Mutations in a minibinder against TusB

The target is the sulfurtransferase complex subunit TusB from Gammaproteobacteria.

Target sequence: MILHTINKPAALRLCEKLIQADDQVILIEEGVYLANTDMPGEVSVICTDAMARGWDVGDVKQIDYAEFVSLTVQAEKVCNWF

Starting binder sequence: SSKFKFSLEELKEIVAKLMKKGDKETARSLLYNFLQAINEEAKNKGEIELDDEFVKEFGELFKEVLGQ

The predicted pose of the binder on its target:
């Protein structure tokens, strides 16, 4: 189980086939535009990044940066796609 | 218990200098690299206690650097 952090829509083509169904995905910075799109894994989005960009995240789970820090520290494995 | 200590004071100073120079890209990379280093240390020690204030302060630093 891997924590994937994606910071821009273009990064998805690098990682989409590597994300397993039970992996966690955090959408951060411009990556928030991937919220509400067809995404692999268990997706969360940084609330303040989505709000700052006026992006409707639908039913995607929203987290703050403190939660992002905690999740990343505790993850078994972390992959960043920037 | 095994306690893992990180100092945000030094990180904040370096980030502030980079942001003042307009070097957001280096500041951003430093935050992610520091967070990755904490994750690696937590895995090596097996169990890490993170102070709630540390997590909150680090989250605020991310918000400052990455926010627009």
């Amino acid at each position: 189980m891997i924590l994937h952090t994606i910071n821009k829509p273009a990064a998805l083509r690098l990682c989409e086939k590597l994300i397993q169904a039970d992996d966690q995905v955090i959408l951060i910075e411009e990556g928030v535009y991937l919220a509400n799109t067809d995404m692999p894994g268990e997706v969360s989005v940084i609330c303040t990044d989505a709000m700052a960009r006026g992006w409707d995240v639908g039913d995607v789970k929203q987290i703050d940066y403190a939660e992002f820090v905690s999740l990343t520290v505790q993850a078994e494995k972390v992959c960043n796609w920037f | 218990s095994s306690k893992f200590k990180f100092s945000l004071e030094e990180l904040k100073e370096i980030v502030a200098k980079l942001m003042k120079k307009g070097d957001k890209e280096t500041a951003r990379s430093l935050l992610y690299n520091f967070l990755q280093a904490i994750n690696e240390e937590a895995k090596n020690k097996g169990e890490i206690e993170l102070d709630d204030e540390f997590v909150k302060e680090f989250g605020e630093l991310f918000k400052e650097v990455l926010g627009q």

Every structure and outcome described here is a computed prediction, with no binding measurement behind it.

The first mutant, K63R, is predicted to be tolerated. K63, on helix 3 of the binder, lies against target Y65, and arginine does the same. One long, positively charged side chain apparently serves as well as the other, and the starting design remains the incumbent.

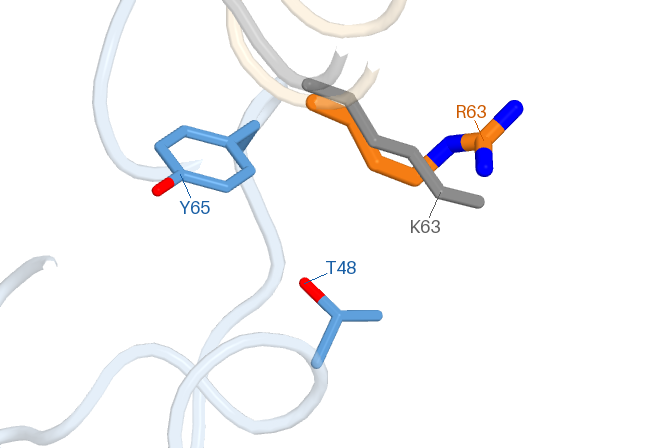
K63R is shown with target T48 and Y65, with the old side chain in gray, the new one in orange and target residues in blue. The close-ups each come from a single predicted structure, whose polar contacts are dashed; a bond that most other predictions lack is treated as absent in the text.

L66D is predicted to be severely damaging. Binder L66, also on helix 3, rests against target I28, E29 and Y65, whereas the mutant cannot be placed reliably on the target. Aspartate probably gives up nonpolar packing while bringing a negative charge near that of target E29.

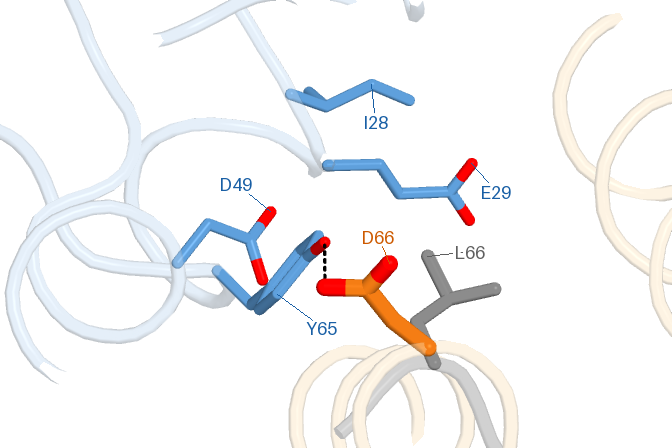
L66D is shown with target I28, E29, D49 and Y65.

Y32F is predicted to be advantageous and becomes the incumbent. On binder helix 2, the tyrosine hydrogen-bonds to target E29 and touches target F68 and F82. Phenylalanine loses the hydrogen bond, keeps both aromatic neighbors and adds target I28 and N80. Removing the hydroxyl may let the ring settle more closely into this largely nonpolar patch.

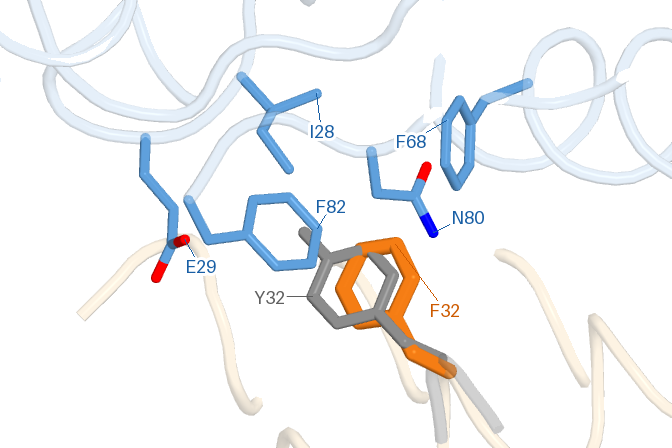
Y32F appears among target I28, E29, F68, N80 and F82.

For L66R, the prediction is severe damage. In the new incumbent, the leucine contacts target E29 and Y65, but arginine leaves no dependable model of the complex. Although a positive charge could in principle pair with target E29, that possibility does not seem to make up for losing a nonpolar side chain.

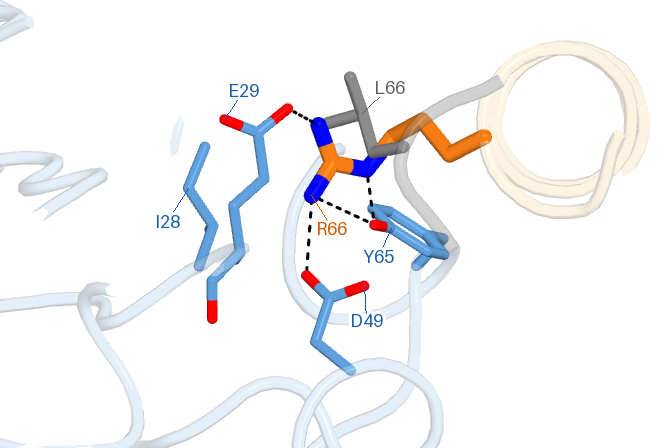
L66R is drawn beside target I28, E29, D49 and Y65.

L66H is also predicted to be strongly damaging. Histidine touches target E29 and Y65 just as leucine does, so the contacts do not explain the loss. A rigid, polar ring may fit this space poorly even when it reaches the same neighbors.

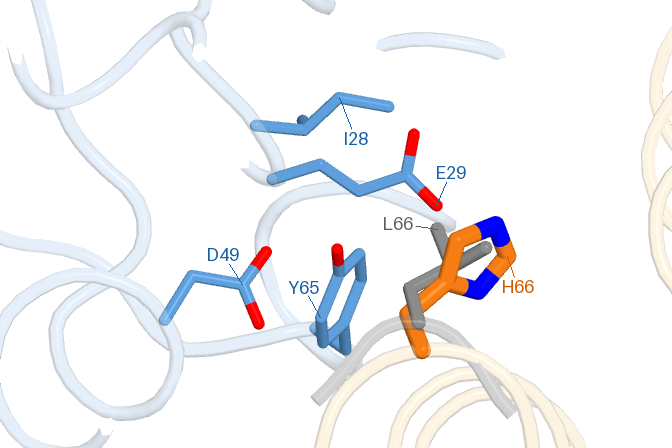
This view of L66H includes target I28, E29, D49 and Y65.

K63W is predicted to be tolerated, leaving the incumbent in place. The lysine now lies against target T48, and tryptophan extends that contact to target D49 and Y65. The wider footprint brings no clear benefit, which suggests that extra packing at this position is worth little.

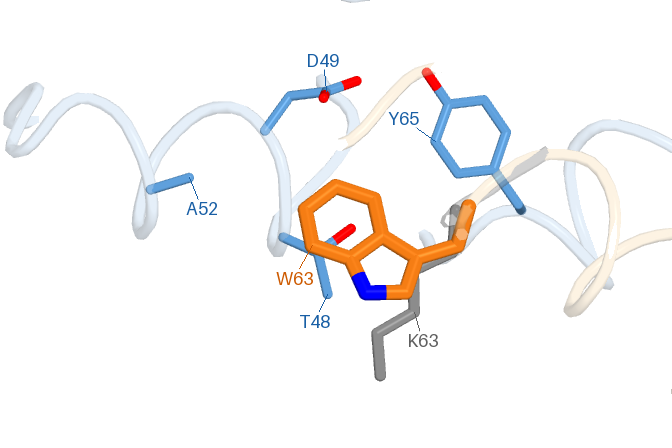
K63W is shown with target T48, D49, A52 and Y65.

F32W comes out as highly damaging in the prediction. Tryptophan retains the phenylalanine's contacts with target F68, N80 and F82, but touches target T5 in place of I28. Taken with the tyrosine comparison, this suggests a site suited to a plain phenyl ring, with little allowance for added bulk or polarity.

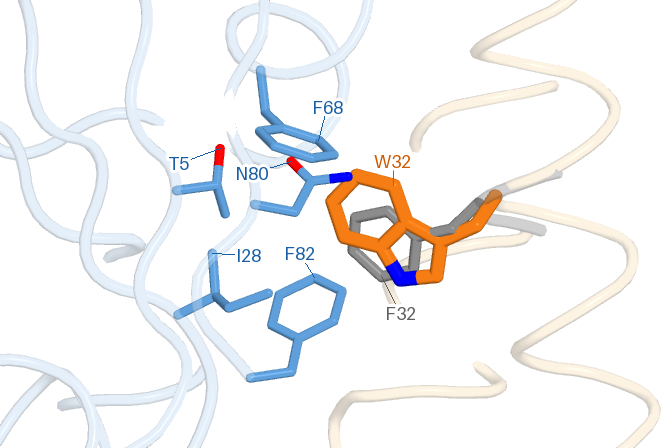
F32W appears among target T5, I28, F68, N80 and F82.

L66Y is predicted to do severe damage. Where leucine sits against target E29 and Y65, tyrosine yields no trustworthy bound arrangement. Its large ring and hydroxyl may both be hard to accommodate, though there are no reliable new contacts to check that against.

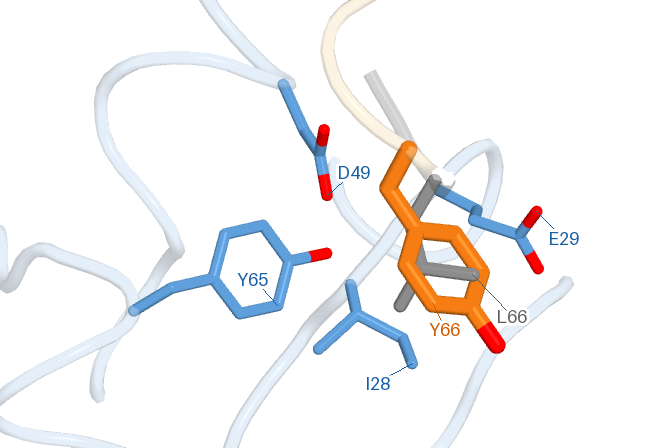
L66Y is drawn with target I28, E29, D49 and Y65.

A42M is predicted to be neutral and is not carried forward. The alanine on binder helix 2 only grazes target V73, while methionine makes fuller contact with it. Other binder residues already meet that valine, so further coverage may be redundant.

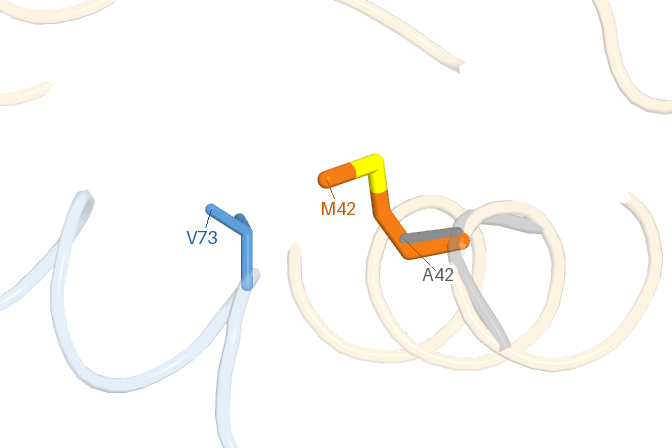
A42M is shown next to target V73.

L66F is predicted to be damaging, though less so than the earlier replacements of this leucine. Phenylalanine keeps the contacts with target E29 and Y65. Its smaller penalty relative to histidine and tyrosine suggests that nonpolar character helps here, while a rigid ring remains an awkward shape.

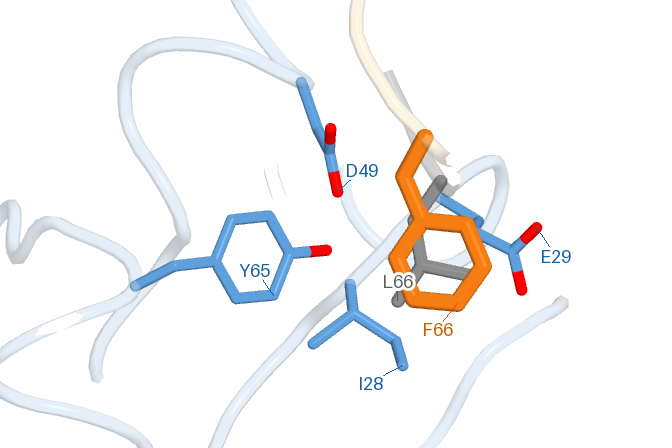
The view of L66F includes target I28, E29, D49 and Y65.

L66M is predicted to be advantageous, and it joins Y32F in the incumbent. Methionine preserves the packing against target E29 and Y65 and adds a backbone hydrogen bond to target R53. Elsewhere, binder Q68 also gains a backbone hydrogen bond to that arginine, and binder F32 reaches target T5. A flexible, unbranched, nonpolar side chain may let the end of helix 3 sit more comfortably than leucine, rings or charged groups allow.

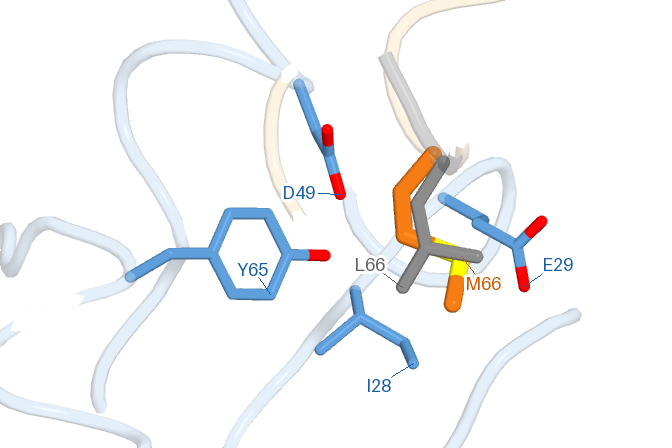
L66M is shown with target I28, E29, D49 and Y65.

The combination N39H+F58L+K63E is predicted to be damaging. N39, on binder helix 2, hydrogen-bonds to the target backbone at T72, V73 and A75. Histidine keeps the A75 bond and lies against target T72, V73 and V78. On binder helix 3, L58 touches target V69 as F58 does, while E63 keeps the lysine's contact with target T48, adds packing on target Y65, and hydrogen-bonds to T48 and the Y65 backbone.

Other contacts disappear: binder F32 leaves target T5, binder K43 loses its hydrogen bond to the backbone of target E76, and binder M66 loses its bond to target R53. This mutant alone cannot show which mutation is responsible, and the incumbent stands.

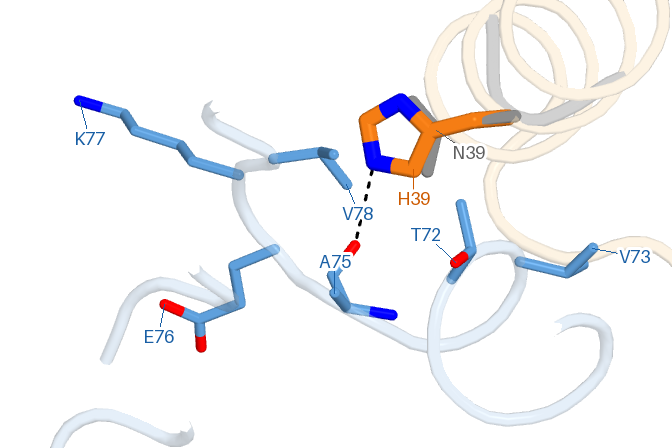
N39H, from N39H+F58L+K63E, is drawn with target T72, V73, A75, E76, K77 and V78.

On its own, N39H is predicted to be tolerated, without displacing the incumbent. Of the asparagine's hydrogen bonds to the target backbone, histidine retains only that to A75, and it packs against target V73 and V78. Binder K43 again loses its bond to target E76. New packing plausibly offsets the lost bonds, and the preceding mutant's damage likely involves its other mutations.

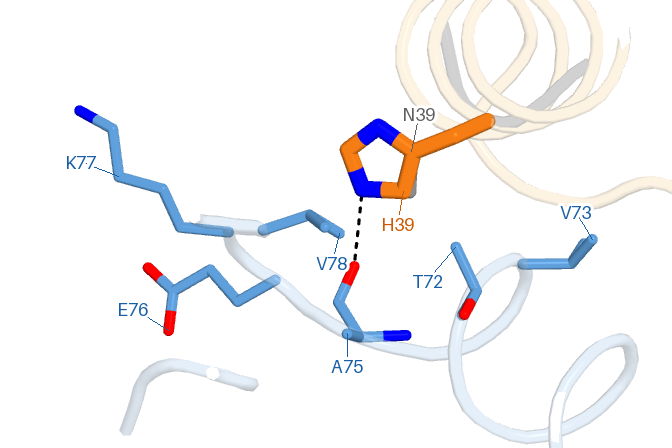
N39H alone is drawn with target T72, V73, A75, E76, K77 and V78.

With I38V, the prediction is essentially unchanged, and the incumbent keeps isoleucine. Both side chains reach target V73 from binder helix 2. The smaller branched residue appears sufficient for this nonpolar contact.

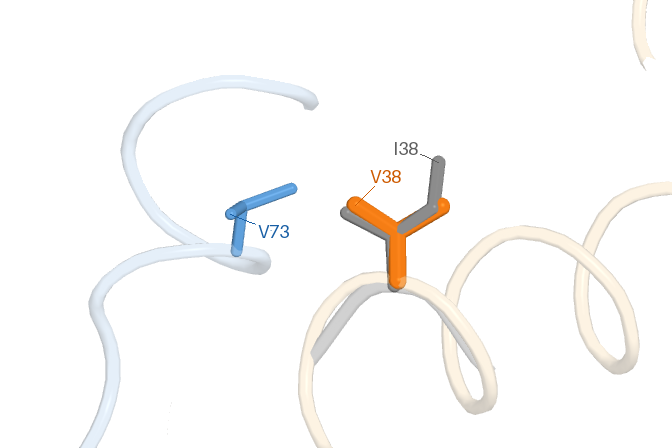
I38V is shown beside target V73.

N39H+F58L+L61M is predicted to be advantageous, and all three mutations enter the incumbent. H39 again exchanges part of the asparagine's hydrogen bonding for packing on target V73 and V78, while holding the target A75 backbone. L58 maintains the phenylalanine's contact with target V69. Position 61, on binder helix 3, has no consistent contact with the target as either leucine or methionine. The contacts therefore do not account for the gain. Packing within the binder may change, but neither F58L nor L61M is tested alone, so the credit belongs to the combination.

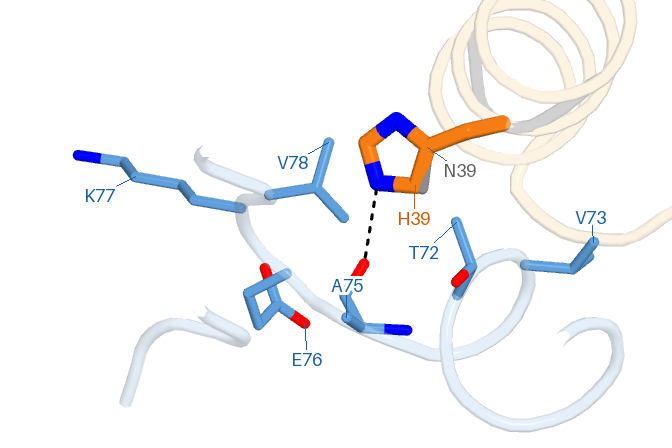
N39H, from N39H+F58L+L61M, is drawn with target T72, V73, A75, E76, K77 and V78.

H39M+K63I+M66Y is predicted to be severely damaging. M39 touches target T72 and V73 but lacks the histidine's contact with V78 and its bond to the A75 backbone. I63 meets target Y65 and A66 instead of T48. Y66 still packs against target E29 and Y65 and gains a hydrogen bond to E29, but lacks the backbone bond to target R53.

Binder V55 picks up target S70 and V73, while binder R28 stops packing on target E29, and binder K24 loses both its salt bridge to E29 and its proximity to the like-charged target R53. The earlier L66Y result makes tyrosine a plausible culprit, although the three effects cannot be separated.

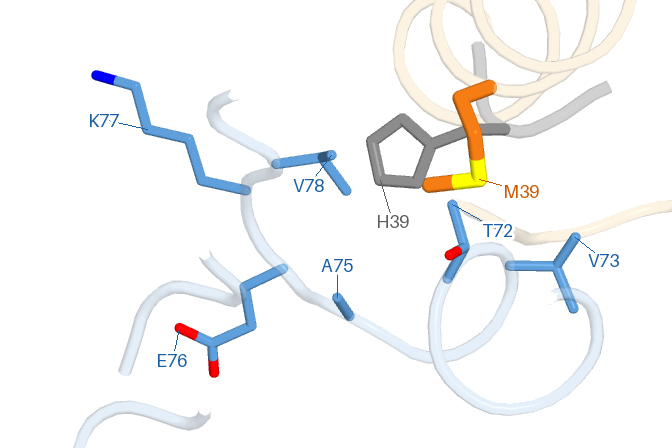
H39M, from H39M+K63I+M66Y, is drawn with target T72, V73, A75, E76, K77 and V78.

K63E by itself is predicted to be damaging. Lysine simply rests on target T48, whereas glutamate also touches target Y65 and hydrogen-bonds to T48 and the Y65 backbone. However, binder K24 loses its salt bridge to target E29, binder F32 leaves target N80, and binder H39 leaves target V73. The local gains may come at the price of shifting the rest of the interface. This also suggests that K63E contributes to the damage in N39H+F58L+K63E.

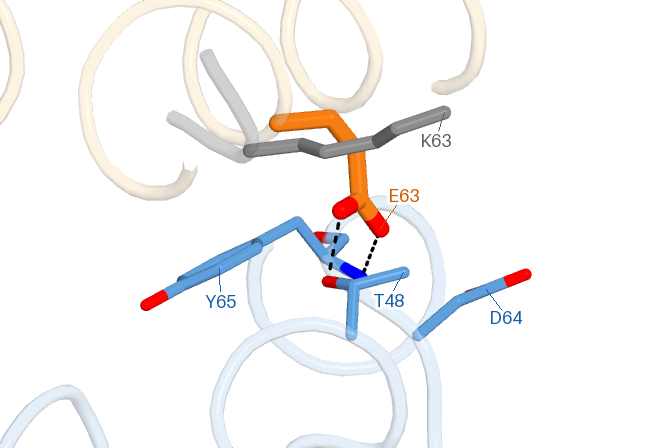
K63E is shown with target T48, D64 and Y65.

The best design overall is Y32F+N39H+F58L+L61M+L66M, which is predicted to be strongly advantageous relative to the start and has a confidently modelled interface.

Final binder sequence: SSKFKFSLEELKEIVAKLMKKGDKETARSLLFNFLQAIHEEAKNKGEIELDDEFVKELGEMFKEVMGQ

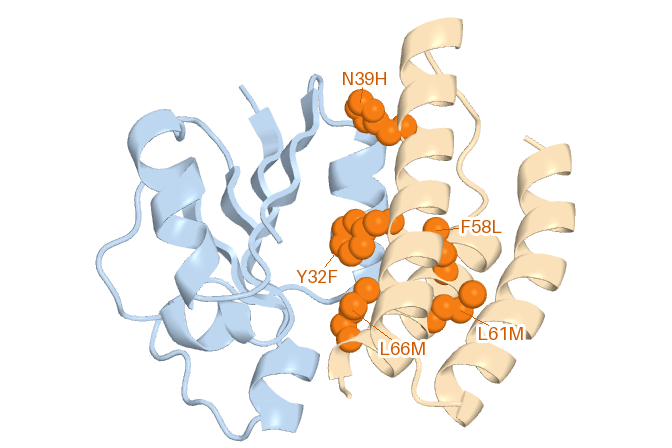
The final complex is shown with the target in pale blue, the binder in pale orange and the side chains that differ from the start as orange spheres.

The predictions favor a binder that covers the target's nonpolar helical surface at Y65, F68, V69 and V73. Binder L35 and I38 on helix 2, L50 in the loop, and V55, L58 and F62 on helix 3 supply that packing, although L35, L50, V55 and F62 are untested by mutation. Binder K24 and R28, also untested, form salt bridges with target E29.

The sharpest predicted preferences are at binder positions 32 and 66. Position 32 favors phenylalanine against target I28, F68, N80 and F82, over tyrosine and by a wide margin over tryptophan. Position 66 favors a nonpolar, nonaromatic side chain against target E29 and Y65, with methionine ahead of leucine. Phenylalanine is disfavored there, and aspartate, arginine, histidine and tyrosine strongly so.

Binder position 39 accepts asparagine or histidine, both able to hydrogen-bond to the target backbone at A75, and histidine is favored in combination with binder L58 and M61. Position 38 accepts isoleucine or valine, and position 63 accepts lysine, arginine or tryptophan but disfavors glutamate. The predictions give little reason to add bulk at positions 42 or 63, or to pursue a local hydrogen bond that costs contacts across the rest of the interface.